The target was 6,7-dimethyl-8-ribityllumazine synthase from a Dehalococcoidia bacterium.

Target sequence: MVTQEIIGSIDGKGLRIGIAIARFNGTVTRRLLKGALNGLRVHNMLDENISIVWVPGSLELAIVVREMALSGEYDGLIALGCVIRGDTTHYDVVVEQSSSALGNIPLETGIPVVMGVLTVENLQQALSRSGDDRSNKGYYCSETVLEMANLMNDFKAARSR

Starting minibinder sequence: SEEEIKEKFEEIMEDFKDELKQILRELRAQGMSDEEIRKIIFDLALDQFQVHLYIEEGGDFDEFDEDEMEALEEAFDVFLKKIEDEEDQ

Computed backbone of the complex, before any changes:
């Protein structure tokens, strides 16, 4: 029998969530946004506690997410984007740079950052991961960010005691 | 009203026209049927409209009633014909 089991709640009541979203491949990224917003509302987020910041493309996500994390205004952040492989190595550069930069922010700031950047081979893969069901990456990101935000708040509360 | 949502939907579809035309080209290149292409493009356009309404007006991603959905489909059929004609030029 383990000593204890610690799991963050997925209840969004009282949390403040920021979403940074890329306009490039916007028909896909707006579908990801729909999934994220639906998931946040299903889990009791108030619309007034959700902020959305638009950037041109996936390469611009990290600088905005970092600013949002440093602001102290958010309990968790979601980055939404879509990168579809073309016939050059540009895809690999965008994917590597954006994921590395986004991955460092929560370690540097203590604010959870959930990466909802689709990295896919073609349009069909992007559509299948941004649909109206639980396979929507944005919906998954909403549940993950709520769990992580609550978990981190629990740790912060324990340290203050 | 039905007329008001139809007009808003037409504005949204126009805002995304270039992206929807690109998707139309890609689906045709895959050899998809006209029927399947219509369904996919309509669902994409409707998603953009629902996101717009949520952001601008608040509330849930509410379902449209039968009369509203019929009006949206009529507006979409006109729009789809227009972008198909532009692609065929």

All structures and binding effects described here were inferred by computation, and none was observed experimentally.

## Round 1: E3G

E3, in the binder's first helix, had no lasting contact with the target. Replacing it with glycine left predicted binding essentially unchanged. G3 was equally uninvolved, and the starting design remained the running best.

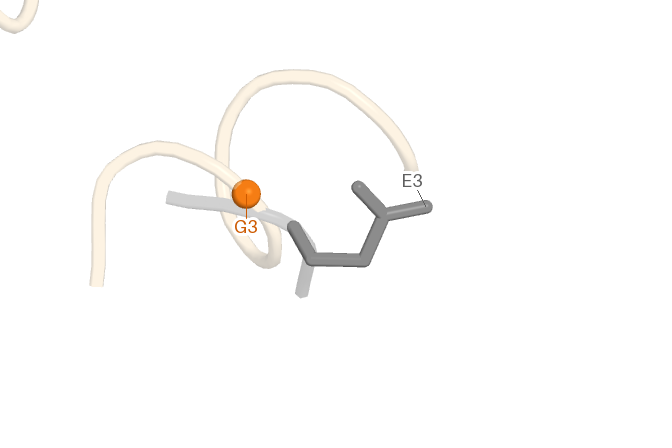
E3G, with the old side chain gray and the new one orange; target residues, blue in other close-ups, are too distant to appear. Dashes in these pictures mark polar contacts in a single prediction; the discussion ignores those that don't recur across predictions.

## Round 2: Y54H

Histidine replaced Y54, a second-helix residue that lay against target L37, R41 and D47 and hydrogen-bonded to that aspartate. The variant was predicted to bind worse. H54 still touched target L37 and formed a hydrogen bond to R41, but it lost D47, perhaps for want of tyrosine's reach.

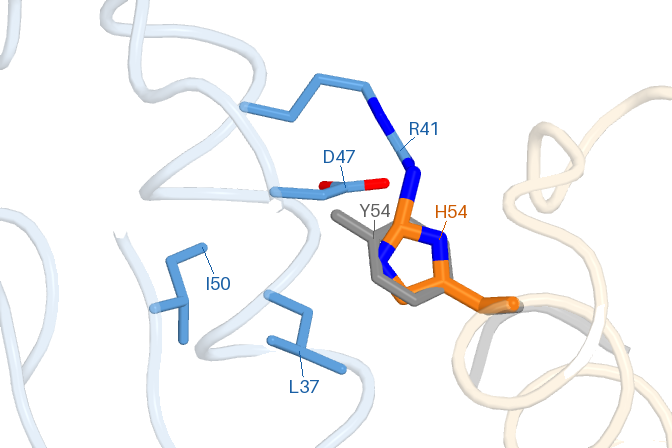
Y54H beside target L37, R41, D47 and I50.

## Round 3: E19V

In the first helix, E19 hydrogen-bonded to the backbone of target G26 and rested on T27. With valine there, the design greatly underperformed in silico. No reliable bound arrangement emerged, suggesting that the carboxylate supplied an anchor that a short nonpolar group could not.

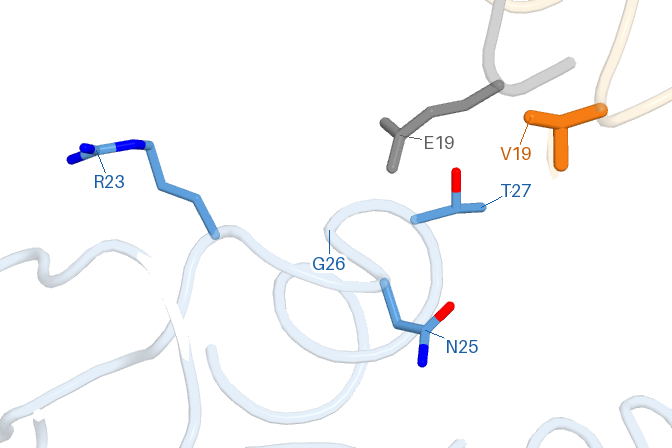
E19V near target R23, N25, G26 and T27.

## Round 4: F16L and F61L

Leucine replaced both first-helix F16, which contacted target R30, and loop residue F61, which covered target K34, L37 and N38. The pair performed about as well as the running best in silico. L16 only grazed target R30 and L61 retained only L37, so the broader aromatic contacts appeared dispensable here.

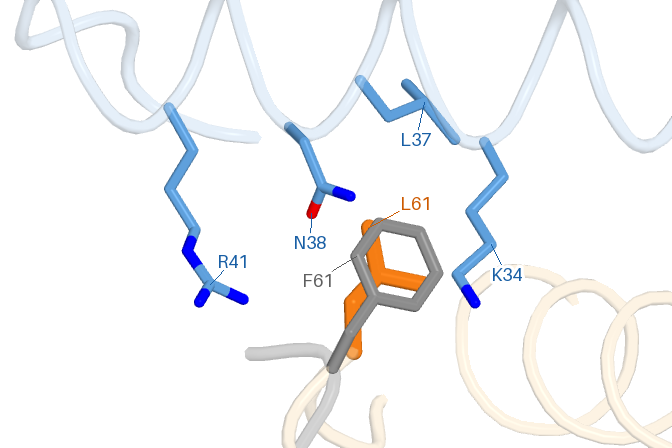
F61L with target K34, L37, N38 and R41.

## Round 5: D47G and G59E

The binder's D47, in the second helix, formed salt bridges with target R31 and K34, despite lying near the like-charged D132. Loop residue G59 skimmed target R41 and D47. The double replacement was predicted to bind far worse, and the binder could not be placed with confidence. Lost salt bridges were a plausible cause, although glycine could also have destabilized the helix, or glutamate been repelled by target D47.

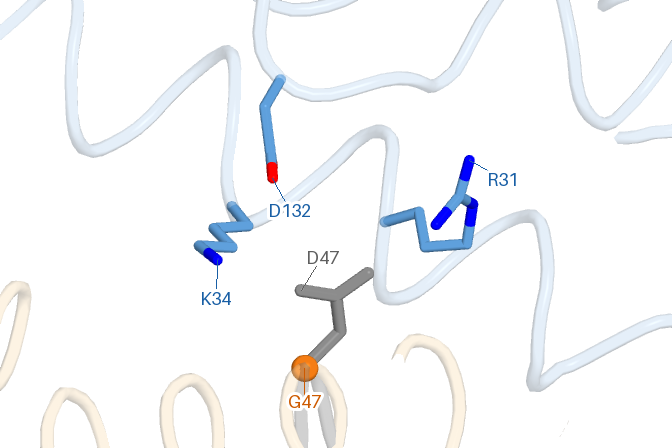
D47G, overlaid on the earlier design's pose, with target R31, K34 and D132.

## Round 6: E26M

First-helix E26, which leaned on target L123, became methionine. Computed binding hardly moved. M26 kept the same partner, while binder E19 gained contact with target N25. The charge at position 26 therefore seemed unnecessary.

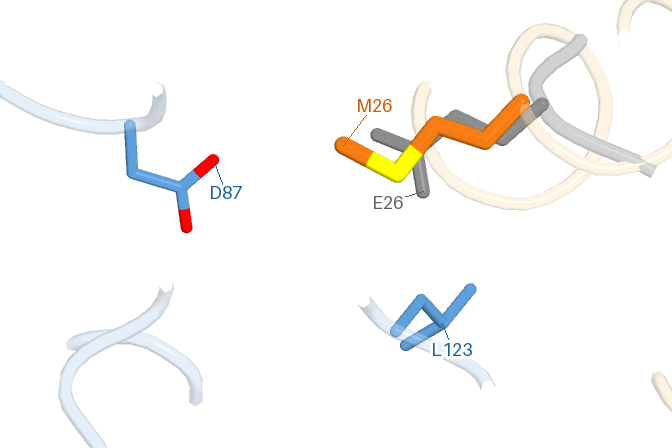
E26M beside target D87 and L123.

## Round 7: D60Q

Glutamine took the place of D60, a loop residue that brushed target R41. The variant roughly matched the running best in silico. Q60 settled against that arginine and the backbone of binder G59 hydrogen-bonded to target D47, but these additions brought no evident benefit.

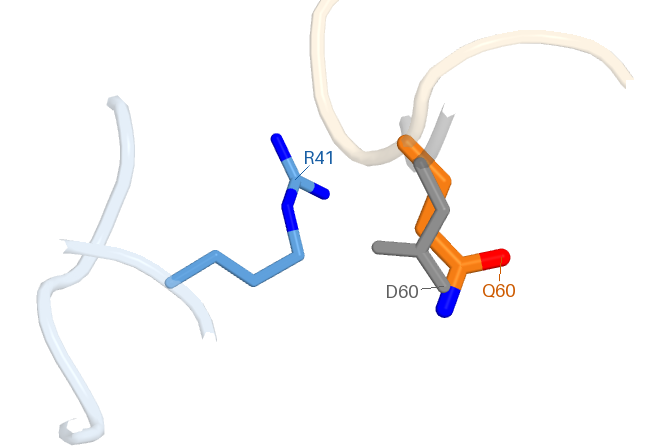
D60Q next to target R41.

## Round 8: L44A

L44, nestled against target R31 and L127 from the second helix, was shortened to alanine. The design underperformed in silico by a wide margin. A44 made only glancing contact with target T27 and R31, probably leaving unfilled the space that leucine had occupied.

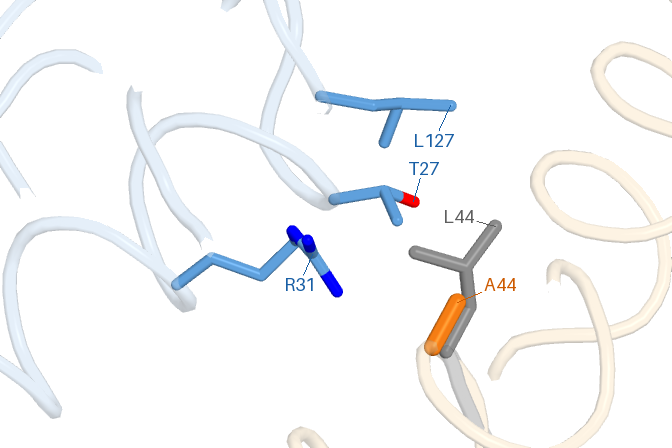
L44A among target T27, R31 and L127.

## Round 9: L44N and F61Q

Polar amides replaced L44, which touched target R31 and L127, and F61, which touched target K34, L37 and N38. This variant was predicted to bind worse than the starting design, still the running best. N44 exchanged its packing for a hydrogen bond to the backbone of target T27, and Q61 disengaged. Binder D62 gained a salt bridge with target R41, while binder E19 lost its bond to target G26. The new polar contacts apparently did not repay the lost nonpolar ones, though neither replacement could be blamed alone.

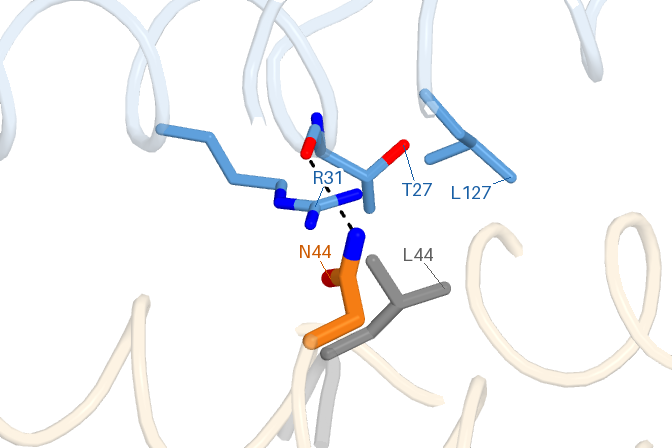
L44N with target T27, R31 and L127.

## Round 10: V51F and G58K

Larger residues replaced second-helix V51, which sat against target K34, and loop residue G58, at the fringe of target D47. The outcome was far worse predicted binding, with no dependable model of the complex. Phenylalanine may have crowded the target helix, or the loop may have needed glycine's flexibility.

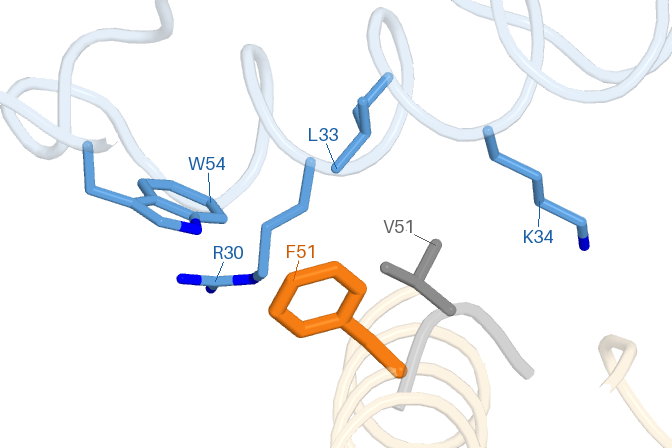
V51F near target R30, L33, K34 and W54.

## Round 11: D43K

This replacement reversed the charge of D43, a second-helix residue with no persistent target contact. The variant outperformed the starting design in silico and became the running best. K43 formed a salt bridge with target D132, and binder E19 picked up target N25. The attraction presumably outweighed the lysine's proximity to the positive target K34, and may have eased repulsion between binder D47 and target D132.

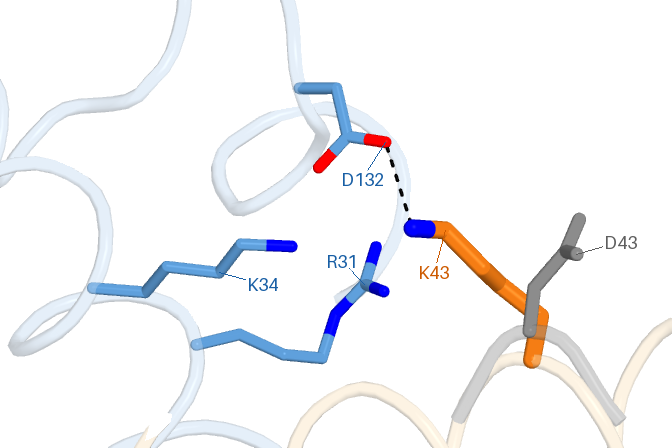
D43K with target R31, K34 and D132.

## Round 12: Q48V

In the running best, second-helix Q48 pressed against target T27 and R30 and hydrogen-bonded to both. With valine instead, the design was predicted to bind better, and Q48V was carried forward alongside D43K. V48 touched the same residues without hydrogen bonds, and binder V51 now reached target L33. A compact nonpolar side chain may have let the helices fit more snugly while avoiding the cost of burying an amide.

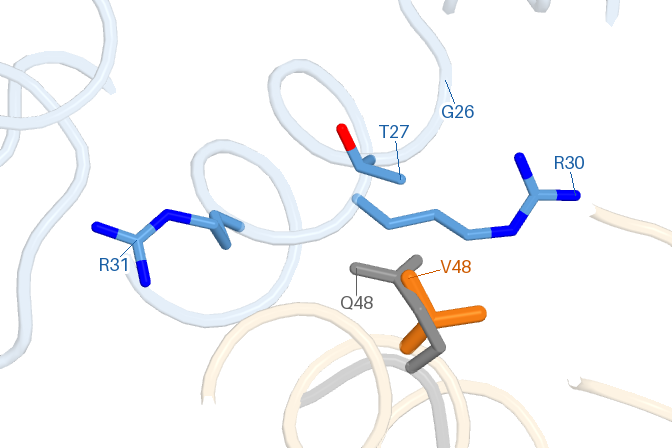
Q48V beside target G26, T27, R30 and R31.

## Round 13: L44I and F61L

Isoleucine replaced L44, the neighbor of target R31 and L127, and leucine replaced F61, which spanned target K34, L37 and N38. Together they outperformed the running best in silico, and both were kept. I44 retained leucine's partners and added target T27, whereas L61 held only L37. Binder D47 gained packing against target K34, although E19 stopped packing against target G26 and the G59 backbone lost a hydrogen bond to target R41. Because F61L had belonged to a neutral pair earlier, isoleucine's shape was a tempting explanation, but no variant isolated it.

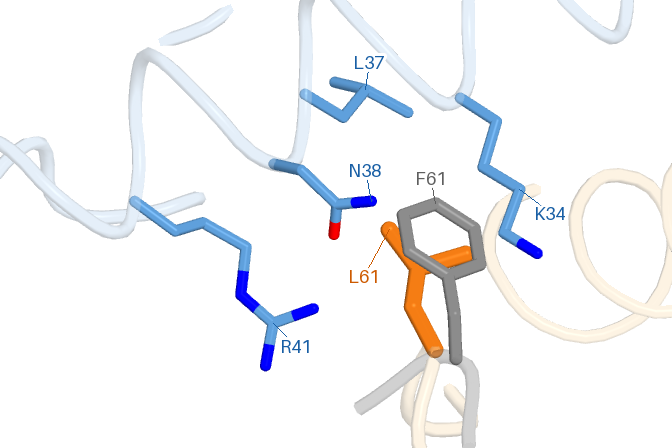
F61L near target K34, L37, N38 and R41.

## Round 14: F16D and E19R

Aspartate replaced F16, by now resting on target G26, T27 and R30. Arginine replaced E19, which contacted target N25 and hydrogen-bonded to G26 and T27. The variant severely underperformed in silico, and its placement was uncertain. As with E19V, removing a hydrogen-bond acceptor may have released an anchor, though a charge in place of the phenyl ring could also have contributed.

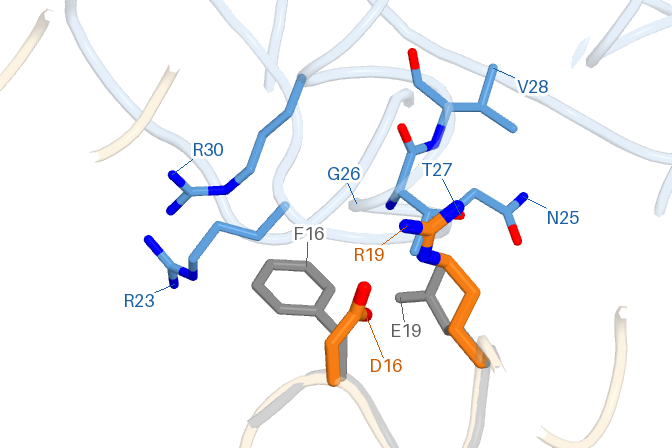
E19R and F16D, overlaid on the earlier design's pose, with target R23, N25, G26, T27, V28 and R30.

## Round 15: E26Q and E63D

These conservative replacements altered E26, adjacent to target L123, and E63, a loop residue without a regular target partner. Predicted binding stayed level, and neither was adopted. Q26 still met target L123 and D63 remained unengaged, again suggesting that position 26 needed no charge.

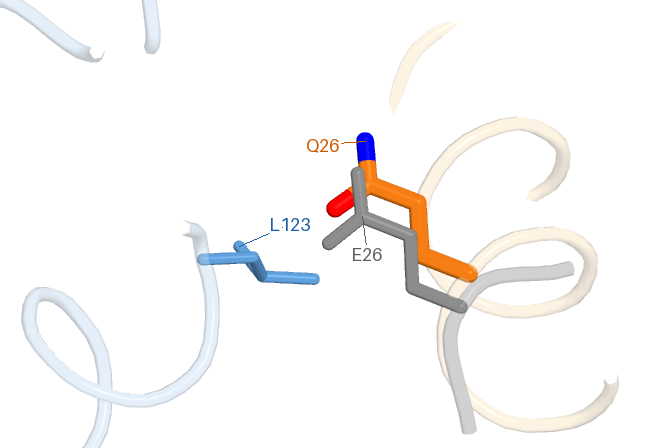
E26Q next to target L123.

## Round 16: Q30S and D62R

First-helix Q30 hydrogen-bonded to target Q124, whereas loop residue D62 had no stable target contact. Replacing them with serine and arginine made no appreciable difference in silico, so the running best stood. S30 preserved the hydrogen bond, R62 found no partner, and binder L61 slipped off target L37 without apparent cost.

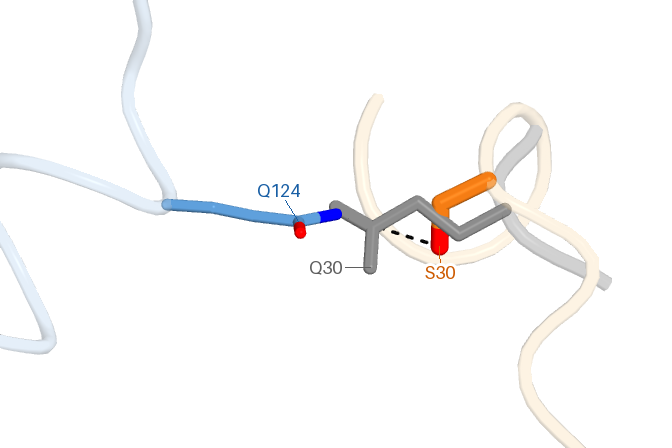
Q30S next to target Q124.

## The final design and the target's preferences

The overall best design came from round 13 and carried D43K, L44I, Q48V and F61L. It was predicted to bind far better than the starting design, with a confidently modelled interface.

Final sequence: SEEEIKEKFEEIMEDFKDELKQILRELRAQGMSDEEIRKIIFKIALDVFQVHLYIEEGGDLDEFDEDEMEALEEAFDVFLKKIEDEEDQ

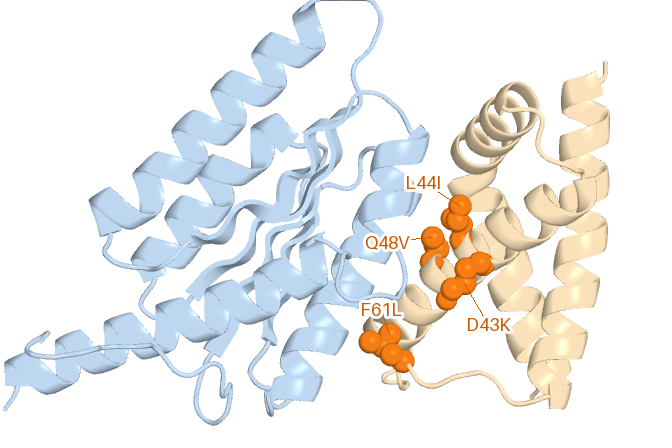
The final complex, with the target pale blue, the binder pale orange and side chains that differ from the start as orange spheres.

The predictions favored a nonpolar center on the binder's second helix, with isoleucine at 44 and valines at 48 and 51 fitting against target T27, R30, R31, L33, K34 and L127. Around it they favored complementary polar groups: glutamate at 19 for the backbone of target G26 and T27, lysine at 43 for target D132, and tyrosine at 54 for target D47. Aspartate at binder position 47 probably mattered for target R31 and K34, although it was changed only in a pair. Binder positions 16 and 61 tolerated leucine, 26 methionine or glutamine, and 30 serine.

The predictions argued against alanine at binder position 44, valine at 19 and histidine at 54. Paired replacements counted, less directly, against polar residues at 44 and 61, aspartate at 16 with arginine at 19, glycine at 47 with glutamate at 59, and added bulk at 51 and 58.